# Fitting a helical minibinder to a mixed polar and hydrophobic face

How does a small helical protein cover a surface where oily side chains lie among serines and aspartates? Burying hydrophobic groups is generally favorable, but each polar group taken away from water needs a new partner. That is the problem posed by this site on a PEP-CTERM protein-sorting domain-containing protein from Pseudomonadota.

Target sequence: MSKLLRTTAFASMLFAALPAAQAATYSFSGMMDSGSLIGETFTGSFSFDDLGLTGIDLEILDLNSLSLSILGTTYTIANADSTPDVSFLNGSFLGLSYSVTTSTLGFSVIPGFSDTSDAFVAYDKLSGGNIVDGQSGFGSIVYLPVPEPESYAMLLAGLGLIGLVARRRTTAA

Starting binder, 63 residues: QSLLEEPIEKLVEMGVDAEELEKFVEDFFAEMKAKGKNVSPVAVLSKMPLEYRGKIFEILQNQ

In silico complex, binder last:
């Protein structure tokens, strides 16, 4: 009977598994702390490929996707004033760089300088292409990483391998 | 009154190279204008180089 040979071949196949490429996803939320919009909140999310990160020096990465919801409107990369990005310093996430300008609002997400606790937002109220005096302000932002489902796939593969090894021991006696 | 006027002035007082900072700000808005975009002044804050971010944050906390 060649039942033990199947267990050995299974373990060999596992070693050939290549790591999957991953996109990092973050959510964020915050609130205006000053100006005419004090107390207004915003939320959003973005994703980017983190495969090229080295953890050394300042690294700036373009986004795959972005969604920002504020004052009942949702904005994306297509609405950006300039190309949005994320930055890392020595492997530490600093936050999102994004800005959008409408006929009534300029809103800017500013990354931090040591970690995301230094990140903030700023805004102008606009009318006729001009800042409405006395209505600008700043706000707070908090980032949360979103776990990737692929982590669970690797865990289930490992548990499956453990089960095969346990079965081999019961039949080898 | 622009949100940016006081922070920029204070950065220069803190010893930031005024010519370099002014050129960065001018180049940013010139690029936006060349693309046909009328952007709010706060947009430049999202693109500030790393060396200015800490000083800007400190200035804003003291307002």
């Amino acid at each position: 009977m060649s039942k033990l040979l199947r267990t050995t071949a299974f373990a060999s196949m596992l070693f050939a598994a290549l790591p999957a490429a991953q996109a990092a996803t973050y959510s964020f939320s915050g609130m205006m702390d000053s100006g005419s919009l004090i107390g207004e909140t915003f939320t959003g999310s973005f994703s980017f490929d983190d495969l090229g990160l080295t953890g050394i020096d300042l690294e700036i990465l373009d986004l795959n996707s972005l969604s920002l919801s504020i004052l009942g409107t949702t904005y994306t990369i297509a609405n950006a004033d300039s190309t949005p990005d994320v930055s890392f310093l020595n492997g530490s996430f600093l936050g999102l760089s994004y800005s959008v300008t409408t006929s009534t609002l300029g809103f800017s997400v500013i990354p931090g300088f040591s970690d995301t606790s230094d990140a903030f937002v700023a805004y102008d109220k606009l009318s006729g292409g001009n800042i409405v005096d006395g209505q600008s302000g700043f706000g707070s932002i908090v980032y949360l990483p979103v776990p990737e489902p692929e982590s669970y796939a690797m865990l289930l593969a490992g548990l499956g391998l453990i089960g095969l090894v346990a079965r081999r021991r019961t039949t080898a006696a | 009154q622009s949100l940016l006027e006081e922070p920029i002035e204070k950065l220069v007082e803190m010893g930031v190279d005024a010519e370099e900072l002014e050129k960065f700000v001018e180049d940013f808005f010139a690029e936006m204008k060349a693309k046909g975009k009328n952007v709010s002044p706060v947009a430049v804050l999202s693109k500030m180089p790393l060396e200015y971010r800490g000083k800007i944050f400190e200035i804003l906390q003291n307002q």

All structures and binding effects described here are computed, and none has been measured. Each step alters the baseline, the best design so far, and its changes are kept only if predicted binding improves.

## Helices 3 and 4 and the N-terminus

If we swap in F57Y, does the binder hold the target any differently?

Prediction: Not really. In helix 4, tyrosine rests against target Phe113 and Asp118 just as phenylalanine does, and its hydroxyl finds no hydrogen-bond partner on the target.

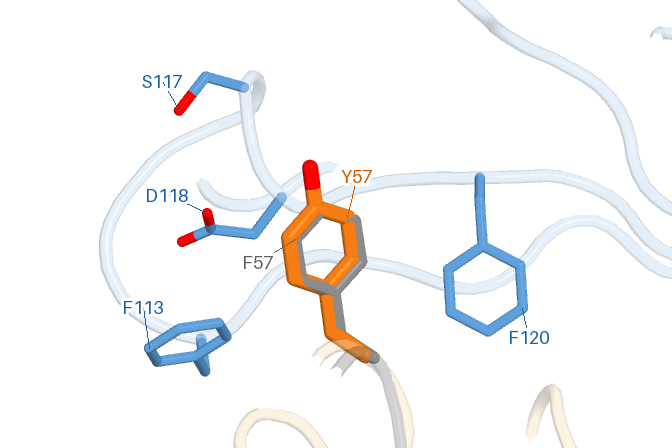
F57Y beside target Phe113, Asp118 and Phe120, with the old side chain gray, the new one orange and target residues blue. Only one of the repeated predictions is pictured each time, with dashes for its possible hydrogen bonds; the discussion ignores those that don't recur across predictions.

Would V42A be a gain or a loss for binding?

Prediction: Neither. In helix 3, alanine gives up valine's packing against target Gly106, Ser108 and Asp124 but still touches Ala122 and Tyr123. Its backbone hydrogen-bonds to target Ser108 and now Asp124, which may offset the lost bulk.

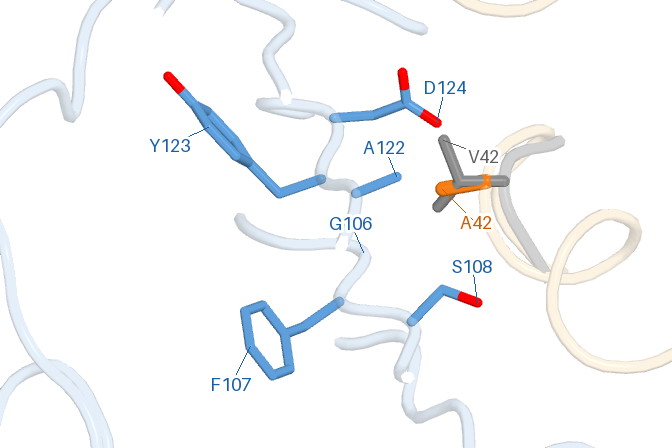
V42A with target Ser108, Ala122, Tyr123 and Asp124.

Does S46L leave binding better or worse than the baseline?

Prediction: Worse. Leucine in helix 3 meets target Tyr98, Ser99 and Ser108, but serine's backbone hydrogen bond to target Ser97 disappears. Binder Leu3, Met32 and Lys37 also lose contacts, suggesting that bulk at this polar spot shifts the whole binder.

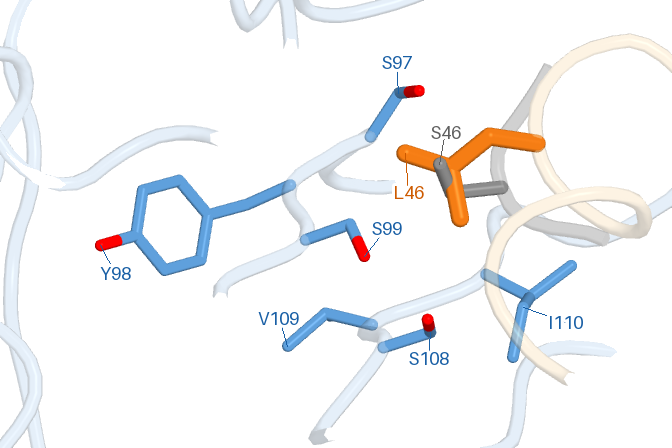
S46L with target Ser97, Tyr98, Ser99 and Ser108.

Does L45F alter the binder's grip?

Prediction: Hardly. Both hydrophobic side chains lean from helix 3 onto target Ile110, and the larger ring reaches no new partner.

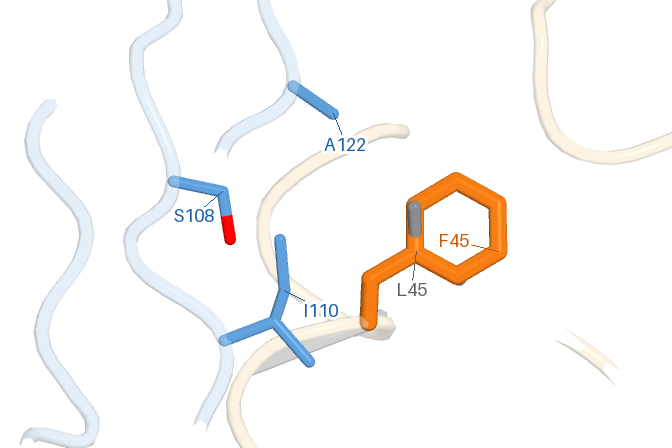
L45F with target Ser108, Ile110 and Ala122.

Is S2R a gain or a loss?

Prediction: Neither one. Near the binder's N-terminus, serine only grazes target Ile131, whereas arginine forms a salt bridge with target Asp133. Binder Leu3 meanwhile loses target Ser136, and a charge pair on a flexible end may be worth little.

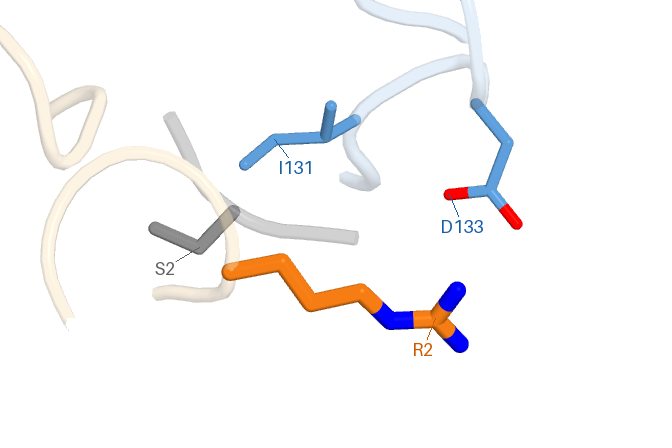
S2R with target Ile131 and Asp133.

Taken together, do Q1M, R53Q and I56G leave the binder ahead of the baseline or behind it?

Prediction: Behind it. The binder's first residue loses its backbone hydrogen bond to target Asp133. In helix 4, glutamine trades arginine's bonds to target Ser87 and Gly112 for contacts with Leu58 and Phe113, while glycine abandons isoleucine's packing on target Phe120. Any of these could contribute.

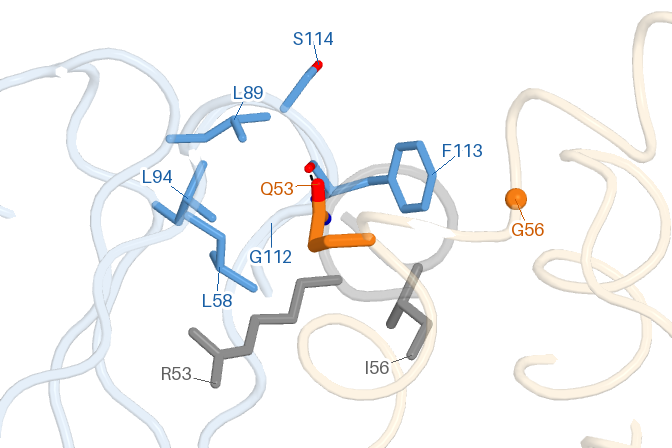
R53Q and I56G with target Leu58, Gly112 and Phe113, the old binder laid onto the new pose.

With P41L, S46Y and R53V swapped in, does the binder hold on differently?

Prediction: Yes, far more weakly. No reliable placement emerges, so the new contacts are unknown. The replaced residues supply packing on target Ile131 (binder Pro41) and hydrogen bonds to target Ser97 (binder Ser46), Ser87 and Gly112 (binder Arg53). Crowding by tyrosine would fit the S46L result, but is not isolated here.

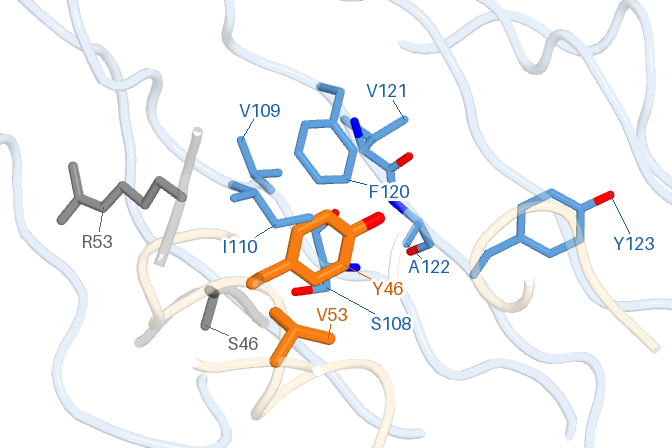
S46Y and R53V with target Ser108, Ile110 and Phe120, the variant laid onto the earlier design's pose.

Would L45N, L50V and R53L add up to a gain or a loss?

Prediction: A large loss. Asparagine sets a polar amide against target Ile110, and the shorter valine in helix 4 no longer reaches target Leu89. Leucine touches target Ile110, Pro111 and Phe113 but cannot supply arginine's hydrogen bonds. Their separate costs are unknown.

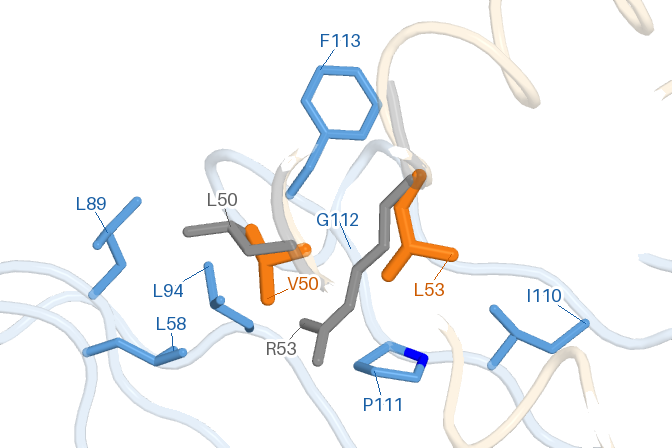
R53L and L50V with target Leu58, Leu89, Pro111 and Phe113.

Is binding better or worse with S2D?

Prediction: About equal. Like serine, aspartate merely brushes target Ile131. With either charge tolerated, this binder position appears peripheral.

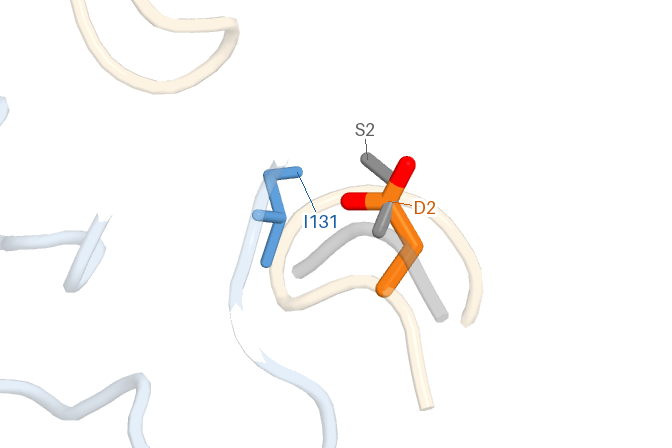
S2D beside target Ile131.

If we introduce K47Y, does the hold change?

Prediction: Not appreciably. Lysine in helix 3 makes a salt bridge with target Asp85 and hydrogen bonds to Thr83 and Ser97. Tyrosine instead lies against target Ser82 and Ser97, bonding to Ser82's backbone. Binder Ser46 gains bonds to the backbone of target Tyr98 and Val109, perhaps compensating.

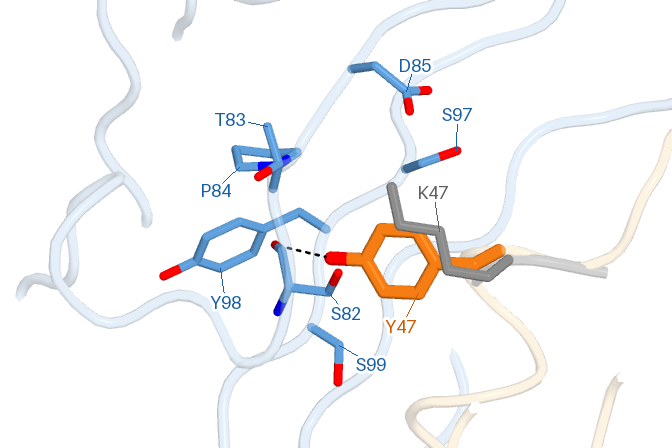
K47Y with target Ser82, Thr83, Asp85 and Ser97.

## Around target Phe120 and Phe138

Would L60V be a gain or a loss?

Prediction: A gain, and it enters the baseline. Valine in helix 4 keeps both of leucine's partners, target Phe120 and Phe138, while binder Val42 adds a backbone hydrogen bond to target Asp124. The smaller side chain may seat better, but that bond also appears in variants that do not improve, so the cause is uncertain.

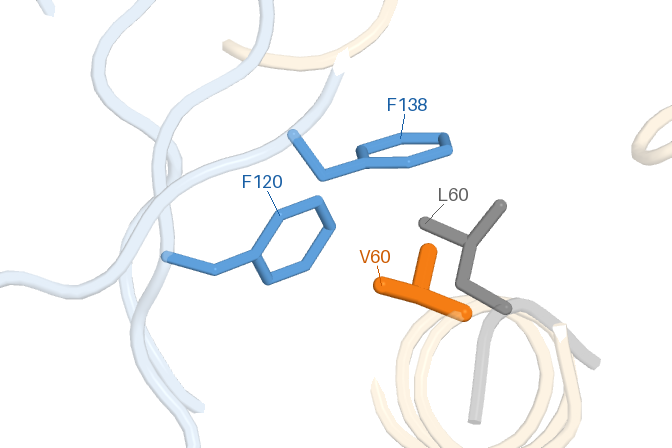
L60V with target Phe120 and Phe138.

Does L3I leave binding better or worse than this baseline?

Prediction: Better, so it is kept alongside L60V. In helix 1, isoleucine retains leucine's contacts with target Ser136 and Phe138 and adds Gly137. Branching nearer the backbone may suit this stretch of the target.

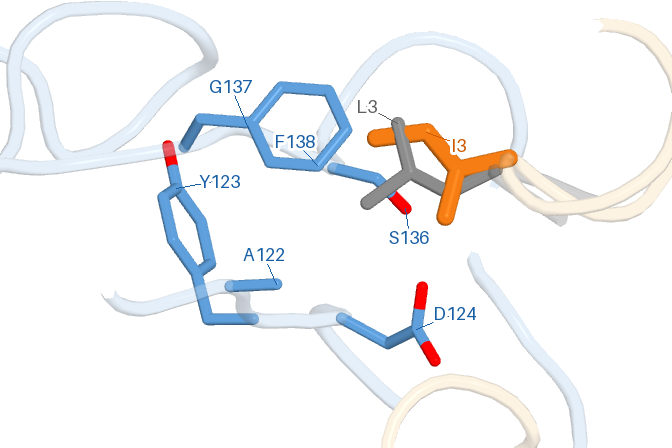
L3I with target Ser136, Gly137 and Phe138.

## The target's Asp81 loop and aromatic patch

Does swapping in A43K affect the hold?

Prediction: Yes, it weakens. Alanine in helix 3 only skims the target, whereas lysine forms a salt bridge with target Asp81 and a hydrogen bond to Thr101. However, binder Ser40 loses its own bond to target Thr101, and binder Met32 and Val39 lose target Ser82 and Asp81. The long side chain seems to displace its neighbors.

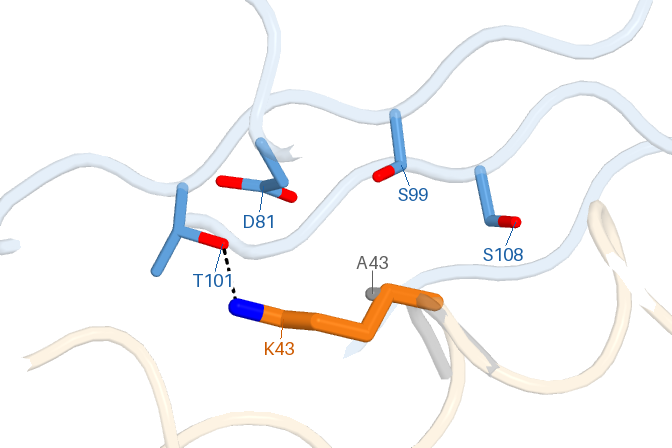
A43K with target Asp81, Ser99 and Thr101.

On the present baseline, is F57Y a gain or a loss?

Prediction: Neither. Binder Phe57 now rests only on target Asp118. Tyrosine restores the contact with target Phe113, to no evident benefit.

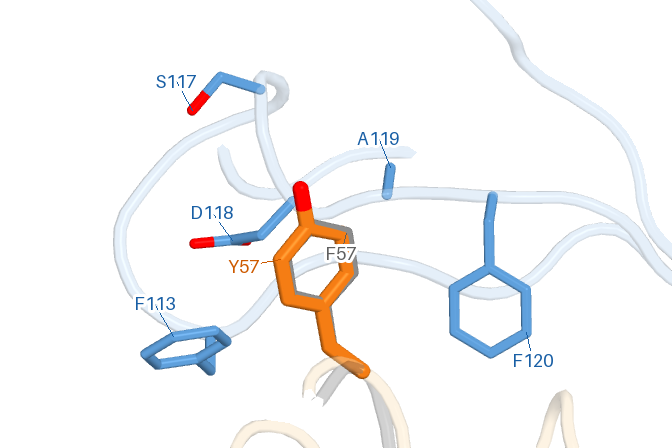
F57Y with target Phe113, Asp118 and Phe120.

Do I3E, M32D and K47L leave binding better or worse?

Prediction: Far worse. Glutamate gives up isoleucine's packing on target Ser136, Gly137 and Phe138 and brings negative charge near target Asp133. Aspartate in helix 2 loses methionine's contact with target Ser82. Leucine touches that serine but forfeits lysine's salt bridge and hydrogen bonds. Repulsion and lost contacts plausibly combine.

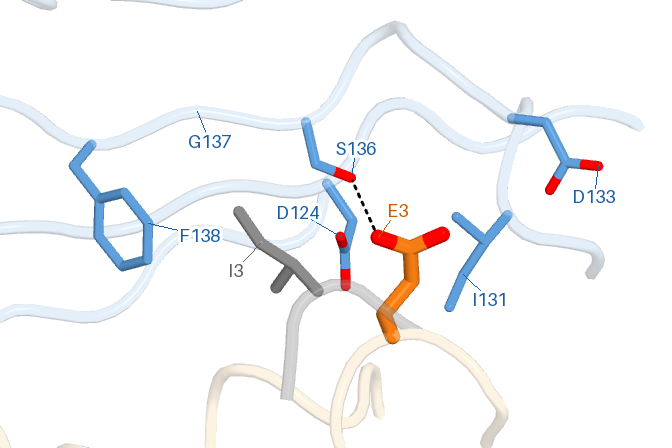
I3E with target Ile131, Asp133 and Phe138.

With M32L alone, does the binder hold on any differently?

Prediction: Not really. Methionine rests on target Ser82, which leucine scarcely reaches, and binder Lys37 stops packing against target Asp81. These contacts seem dispensable.

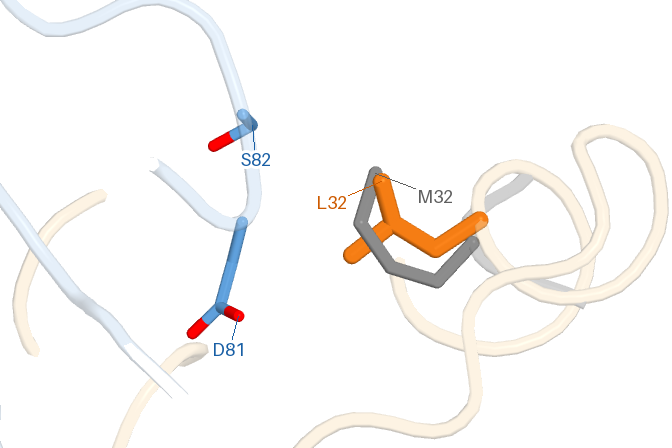
M32L with target Asp81 and Ser82.

Would P7L, F28Y and F57Y together be a gain or a loss?

Prediction: A gain, and all three are kept. In helix 1, leucine reaches target Phe138, where proline has no steady contact. In helix 2, Tyr28 hydrogen-bonds to target Ser82, which phenylalanine only grazes. Binder Tyr57 again adds target Phe113. Since F57Y alone is neutral, the benefit probably involves the other changes, though neither is tested alone.

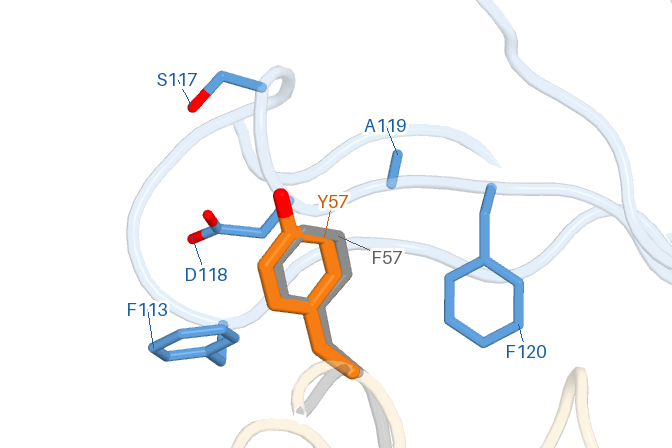
F57Y with target Phe113, Ser117, Asp118 and Phe120.

## What the target wants from a binder

The best design carries L3I, P7L, F28Y, F57Y and L60V. It is predicted to bind far better than the start, with a confidently modelled interface.

Final binder: QSILEELIEKLVEMGVDAEELEKFVEDYFAEMKAKGKNVSPVAVLSKMPLEYRGKIYEIVQNQ

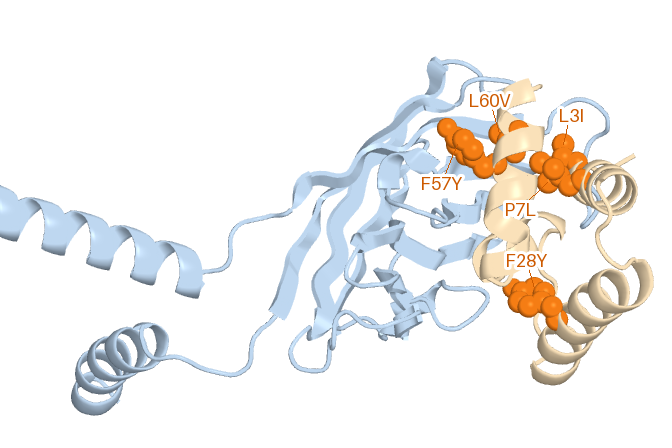
The final complex, with the target pale blue, the binder pale orange and side chains that differ from the start as orange spheres.

The predictions favor well-fitted hydrophobic side chains around target Phe120 and Phe138: binder Ile3 and Val60, probably supported by Leu7 and Ile56. They also favor keeping binder Leu50 against target Leu58, Leu89 and Phe113, and binder Arg53 bonded to target Ser87 and Gly112, although these two are only altered in combinations. Binder position 45 accepts leucine or phenylalanine, and position 57 phenylalanine or tyrosine.

Against the polar strands, the predictions favor small residues in helix 3: valine or alanine at 42, alanine at 43 and serine at 46. Hydrogen-bonding side chains appear to suit the region around target Ser82, with lysine or tyrosine at binder position 47 and possibly tyrosine at 28.

The modelled losses argue against bulk at binder positions 43 and 46 and, less directly, against an acid at position 3 or glycine at 56. A new salt bridge is not enough by itself: neither the one to target Asp81 nor the one to Asp133 improves predicted binding.